The target was ribosomal protein L7/L12 from Solirubrobacter.

Target sequence: MPPVLTIVDVGPRPADVIAAIDVVTDVGPRRAAELVEWLPAFVGRGLHAALAEVLREELQRAGAIVELREPPPPAPVVPSAAPTGESTVKLVDAGEDRLRVIKRVCTATGLTLREAKELVDAAPTVVASGLSTERAAALRHELESAGARVEAA

Starting minibinder sequence: DRIERIVEKLADSDDFSRDSMYTYASVTWRLANRRARSMSLEEFRRLLRDPEFREEVRRFFERLREEFSSPRARNMAQLFIWFLEELRNQ

Modelled complex:
Amino acid sequence: MPPVLTIVDVGPRPADVIAAIDVVTDVGPRRAAELVEWLPAFVGRGLHAALAEVLREELQRAGAIVELREPPPPAPVVPSAAPTGESTVKLVDAGEDRLRVIKRVCTATGLTLREAKELVDAAPTVVASGLSTERAAALRHELESAGARVEAA
Amino acid sequence: DRIERIVEKLADSDDFSRDSMYTYASVTWRLANRRARSMSLEEFRRLLRDPEFREEVRRFFERLREEFSSPRARNMAQLFIWFLEELRNQ
């Protein structure tokens, strides 16, 4: 899997970061704003390499801290030192109704439909992190109602 | 120049299909024109069917070509101009 651009920190100008994501990935400004609420945020999964370079530079210009990360593998849970109790939702298996799961992931994460499909096809994989316990539970229930198997931590 | 660097990165692409050219033109236009930031790719493609908007975008790329110092950026701007001219023939 090629590395995927990841926002680790939005920086001091979140409106500029949101605009860069929206323009380069075409997810829409509302979804771009929702995406940066859930850091670290994978952005540009499935984006052509040239556009990914444009996005990286524009994010850095806006003040964001970005990394190229390999897509999260299905690894054993390794607890990070997260003192705030932030929750992570992991999709274990999409089940028999993959399209419905893909749409729910897209809605919940702000990813494009293409990006959500690639994420779901890569299961087991983390679909969201940095969530409150309440939002993680809600997301888990939404995905389970679509037939997916999900772990929350 | 920010826009020149963006166009240079797009010039390094290995994909110049029609769909990709729409995307590259949209990204360049929207990053250069703050008032166009809310425009989606789908809306940009739809508006390019309007001859007045298409000519506005073509002139934008002509201005970029004249302003750019880098031969690669100027060549890419020329490709955008030819792409927009091909749309007119359709």

All structures and effects on binding described here were predicted computationally, and none was measured in the laboratory.

The first variant carried L31F in helix 2 of the binder. The leucine had no assignable contacts, because the starting design could not be placed reliably on the target. The variant came out ahead in the prediction and became the reference, the best design so far and the basis for further substitutions. F31 packed against target A20, V23, V24 and E58, suggesting that the larger, aromatic side chain anchored the binder on this mostly nonpolar patch.

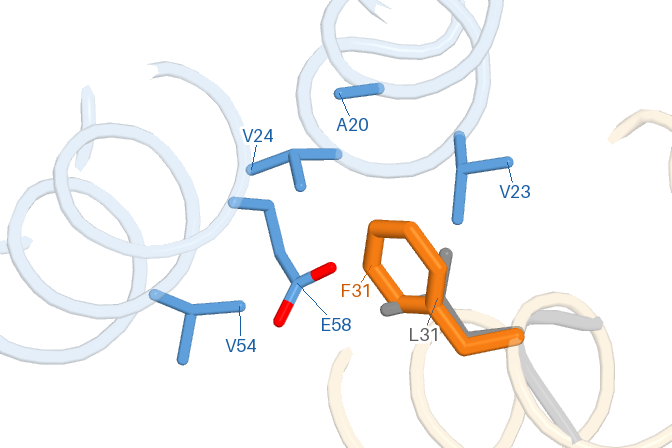
L31F beside target A20, V23, V24, V54 and E58, with the old side chain in gray, the new one in orange and target residues in blue. Each close-up shows one of several predicted models, with close polar atoms joined by dashes; the text follows the consensus of the predictions, so the two can differ.

R2L/A11E altered helix 1. Binder R2 had formed a salt bridge with target E58 while lying against the like-charged R61, and A11 had made a backbone hydrogen bond to target K103. The modelled interaction got weaker, and no dependable binding mode remained. Removing a positive charge and adding a negative one probably suited this acidic surface poorly, although the two effects were not separated.

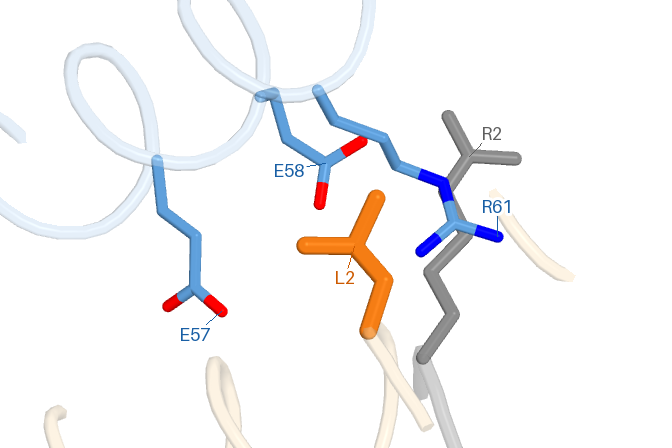
R2L with target E57, E58 and R61.

K9Y/R30Y replaced two basic residues with tyrosine. In helix 1, K9 had lain against target E53, V54 and E57, pairing with the charge of E57; in helix 2, R30 had bridged to target D22 and D26 and touched V23. The pair was predicted to weaken binding. Y9 kept the packing and hydrogen-bonded to target R56 and E57, whereas Y30 retained only V23. The uncompensated loss of the aspartate salt bridges was a plausible cause.

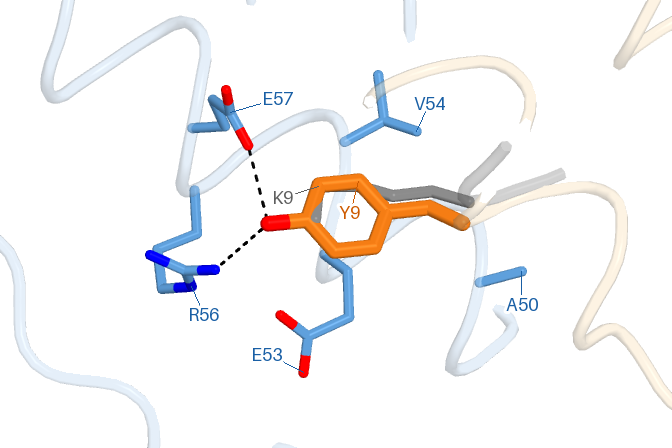
K9Y among target A50, E53, V54, R56 and E57.

S13V changed a binder loop residue that had only grazed target A50. This variant came out behind in the prediction and lacked a well-defined position on the target. So slight a contact did not explain the result; the branched valine may have disfavored the loop's conformation.

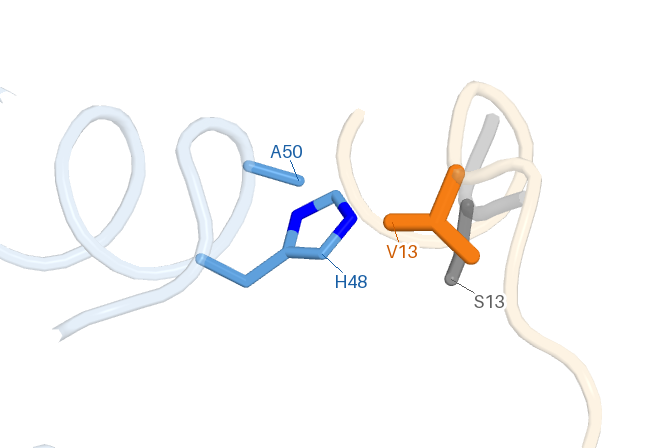
S13V near target H48 and A50.

A11P/V27I/E55D spanned three binder helices. A11 had made its backbone hydrogen bond to target K103, V27 in helix 2 had rested on target V23 and V24, and E55 in helix 4 had no lasting partner. Predicted binding weakened, and the arrangement of the complex became uncertain. Proline, which lacks the amide hydrogen used in helical bonding, may have disturbed helix 1, but it was not tested alone here.

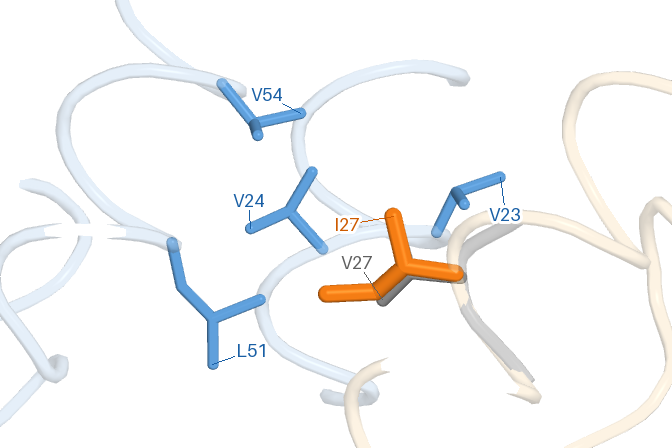
V27I with target V23, V24, L51 and V54.

K9P replaced the helix 1 lysine that had contacted target E53, V54 and E57. The modelled interaction became weaker, with no reliable placement of the binder. Besides removing the lysine's contacts, proline probably distorted a helix that presented several side chains to the target.

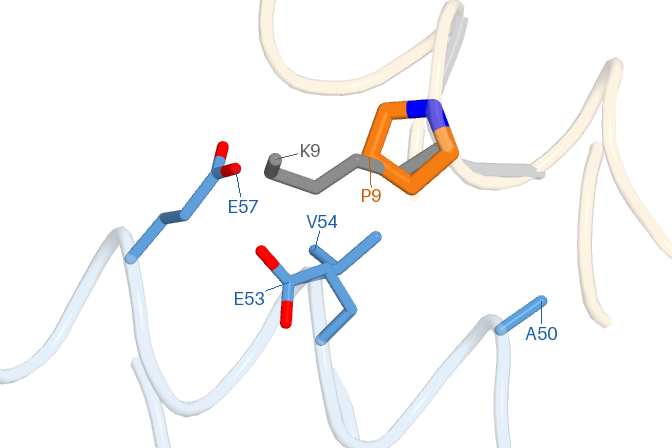
K9P opposite target A50, E53, V54 and E57.

S40R lay in the loop before binder helix 3, where serine had scarcely reached target D26. It was predicted to strengthen binding and joined L31F in the reference. R40 formed a salt bridge with D26, hydrogen-bonded to its backbone and packed against both D26 and G28 of the target, while binder R37 gained contact with target V23. The long, cationic side chain apparently spanned a gap to the acidic target loop that serine could not.

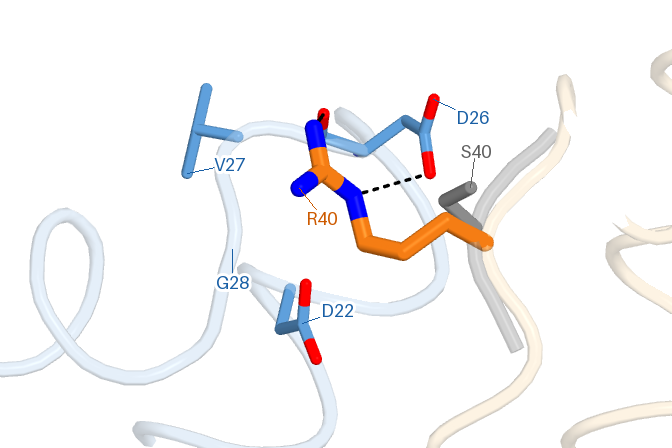
S40R beside target D22, D26, V27 and G28.

L10Y/V27S/R30F affected helices 1 and 2. Binder L10 had touched target V54, V27 had covered target V23 and V24, and R30 had paired with target D22 and D26 while also contacting V23. The variant came out far behind in the prediction, without a settled binding mode. Crowding at position 10, lost nonpolar contact at 27 and lost salt bridges at 30 could each have contributed.

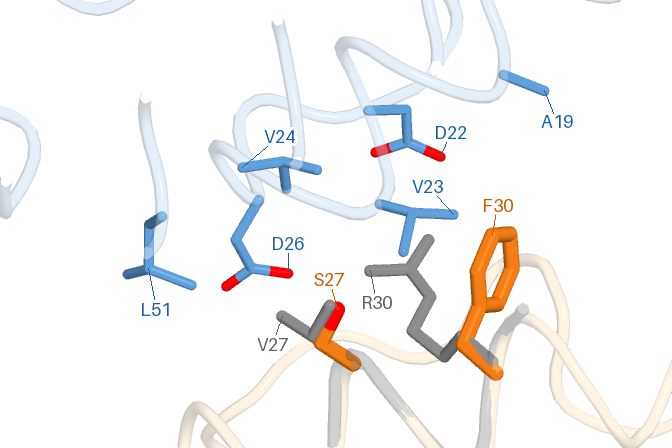
R30F and V27S with target A19, D22, V23, V24, D26 and L51.

R2K/R30Y exchanged two binder arginines, the first salt-bridged to target E58 and the second to target D22 and D26. The modelled interaction got much weaker, and new contacts could not be assigned. Since lysine preserved the charge at position 2, suspicion again fell on R30Y, although lysine may also have failed to reproduce the reach and hydrogen bonding of arginine.

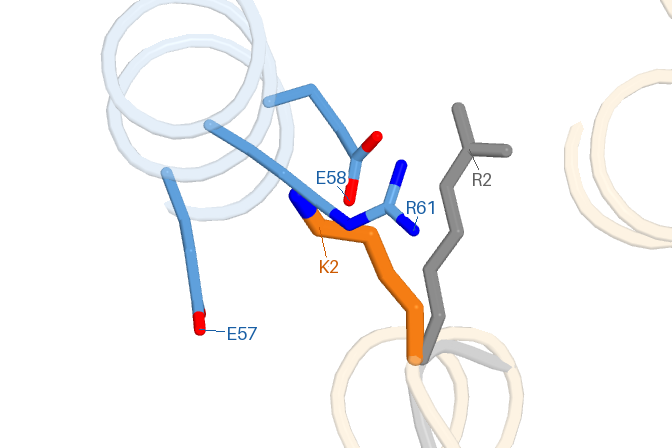
R2K near target E57, E58 and R61.

V27I was then examined alone, at the helix 2 position facing target V23 and V24. Predicted binding was essentially unchanged, and the reference kept its valine. Isoleucine maintained those contacts and also reached target L51. The site therefore seemed to accommodate a slightly larger aliphatic side chain without rewarding it.

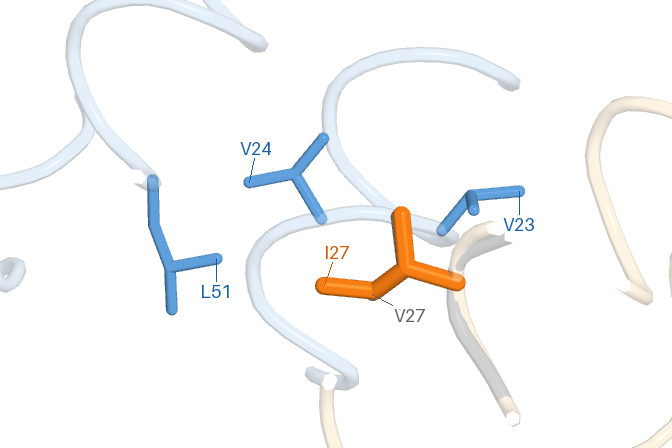
V27I against target V23, V24 and L51.

L10I/L41M replaced two binder leucines: L10 had packed against target V54, and L41 in helix 3 had made a backbone hydrogen bond to target D26. This variant fell behind the reference in the prediction. I10 only brushed target A50, L51 and V54, while M41 kept the hydrogen bond and added packing against D26. Binder V27 gained target L51, but R37 lost target V23 and R40 lost target G28. Looser packing at position 10 and a small shift of the binder may have outweighed the gains.

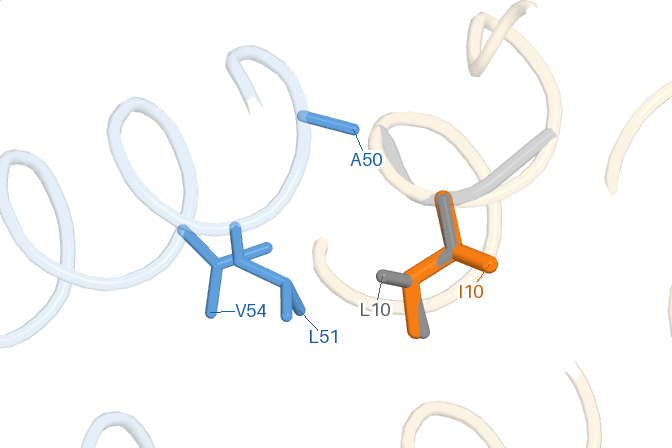
L10I with target A50, L51 and V54.

In I6K/R30V/R40H, the helix 1 isoleucine had sat against target V54 and E58, and both arginines had formed salt bridges with target D26, R30 also pairing with D22. The combination was predicted to weaken binding greatly and gave no trustworthy complex. It placed a charge beside a nonpolar target residue and removed both cationic partners of D26, histidine being mostly neutral; either change might have been costly.

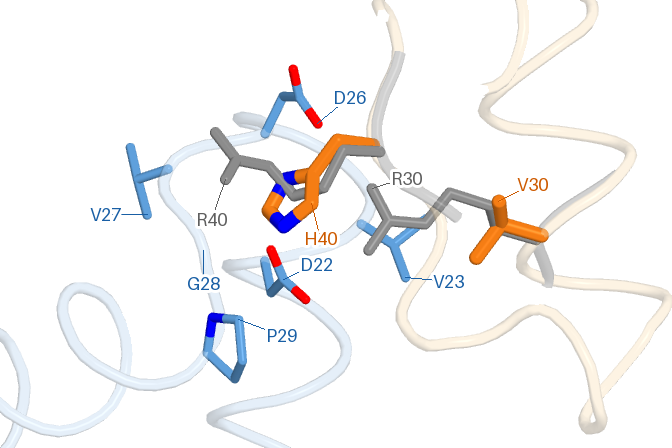
R40H and R30V with target D22, V23, D26, V27, G28 and P29.

V27I/F31K/E56R combined two helix 2 substitutions with one in helix 4, where E56 had made no persistent contact. Binder V27 and F31 had shared target V23 and V24, with F31 also touching A20 and E58. The modelled interaction became far weaker, and the binder's placement was unresolved. Because V27I alone had been neutral, the likeliest cause was the exchange of an aromatic ring for a charge on the nonpolar patch, though E56R could not be excluded.

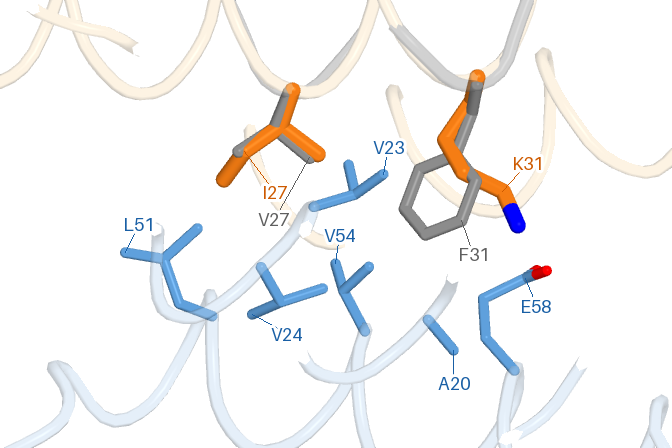
F31K and V27I with target A20, V23, V24, L51, V54 and E58.

I6W/Y24V/R37H changed three packing residues of the binder. I6 had contacted target V54 and E58, Y24 in helix 2 had met target L51, and the loop residue R37 had touched target V23. The prediction put this variant far behind, with no clear docking geometry. Tryptophan may have been too bulky and valine too short, but the individual effects remained unknown.

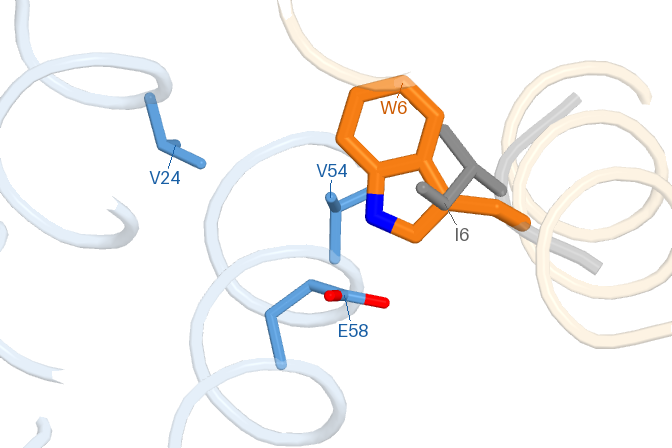
I6W beside target V24, V54 and E58.

R30F/F31Y altered neighbors in helix 2, the arginine that had paired with target D22 and D26 and the phenylalanine that had covered the patch around target V23 and V24. Together they were predicted to weaken binding sharply, leaving no credible bound structure. F30 could not form salt bridges, and the hydroxyl of Y31 may have been poorly accommodated among nonpolar side chains.

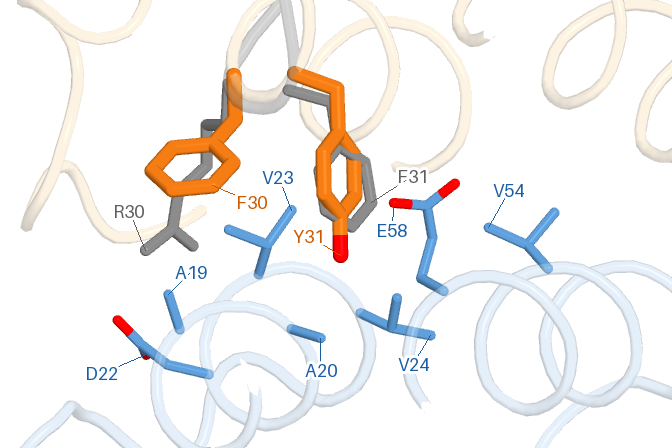
F31Y and R30F with target A19, A20, D22, V23, V24, V54 and E58.

K9I/Q78E replaced the lysine that had lain along target E53, V54 and E57 and salt-bridged to E57, together with a helix 5 glutamine that had no stable target contact. The modelled interaction got stronger, and both substitutions entered the reference. I9 retained the packing and added target A50, binder T23 gained target L51, and E78 remained without a partner. The salt bridge at position 9 was evidently dispensable. A compact aliphatic group may have fitted well there, although an indirect contribution from Q78E was possible.

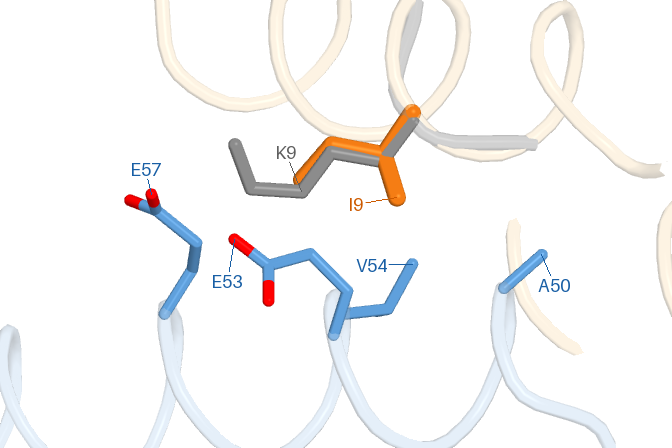
K9I among target A50, E53, V54 and E57.

R18P/V27I/R37L involved binder helix 2 and the following loop. R18 had no consistent target contact, V27 had rested on target V23 and V24, and R37 now only skimmed target A19, D22 and V23. The variant came out ahead in the prediction and became the reference. P18 likewise lacked a steady partner, I27 kept V23 and V24, and L37 lightly touched D22 and V23, so the contacts did not explain the gain. Given the earlier neutrality of V27I, a conformational effect of P18 or L37 was conceivable; proline is often tolerated at the start of a helix.

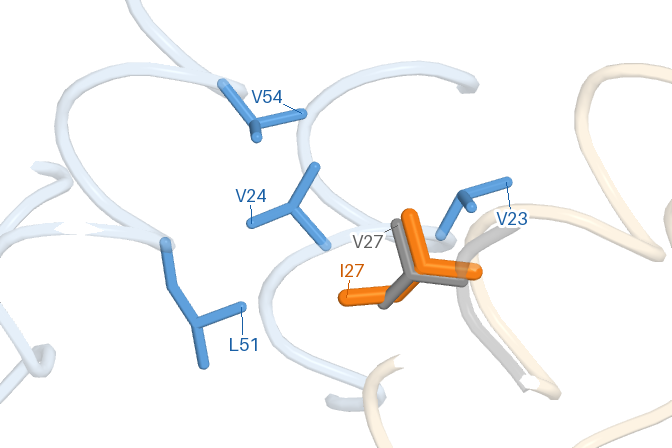
V27I facing target V23, V24, L51 and V54.

This design, K9I/R18P/V27I/L31F/R37L/S40R/Q78E, was the best overall. It came out far ahead of the start in the prediction, and its interface was modelled with confidence.

Final sequence: DRIERIVEILADSDDFSPDSMYTYASITWRFANRRALSMRLEEFRRLLRDPEFREEVRRFFERLREEFSSPRARNMAELFIWFLEELRNQ

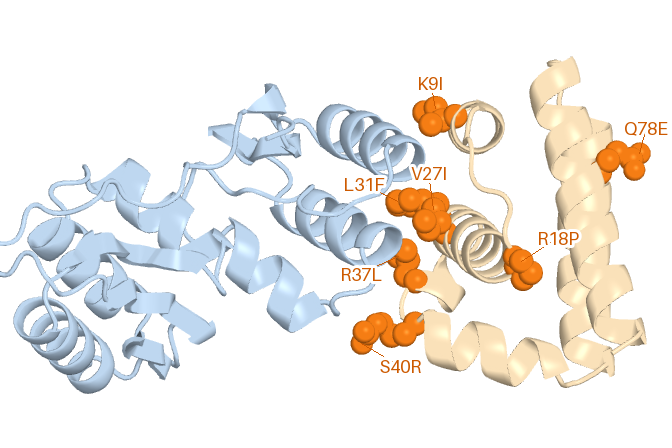
The final complex, with the target in pale blue, the binder in pale orange and side chains that differ from the start as orange spheres.

Overall, the predictions favored a binder that covered the target's nonpolar residues A20, V23, V24, L51 and V54 and offered arginines to the surrounding acids. On binder helix 2, this meant phenylalanine at 31, valine or isoleucine at 27, and T23 and Y24 against target L51. On helix 1, the aliphatic I6, I9 and L10 gathered around target V54. At the rim, binder R2 paired with target E58, R5 with E57, R30 with D22 and D26, and R40 with D26. Binder L41 added a backbone hydrogen bond to target D26, and binder D14 and D15 engaged target H48. The evidence was clearest for F31 and R40, each of which improved predicted binding as a single substitution.

The predictions disfavored proline within helix 1 and valine in place of the loop residue S13. Every variant that replaced R2 or R30 also fell behind, as did those with lysine or tyrosine at 31, serine at 27, lysine or tryptophan at 6, or tyrosine or isoleucine at 10. Those substitutions always came in combinations, so they argued for preserving the nonpolar center and its arginine rim without establishing the cost of any one change.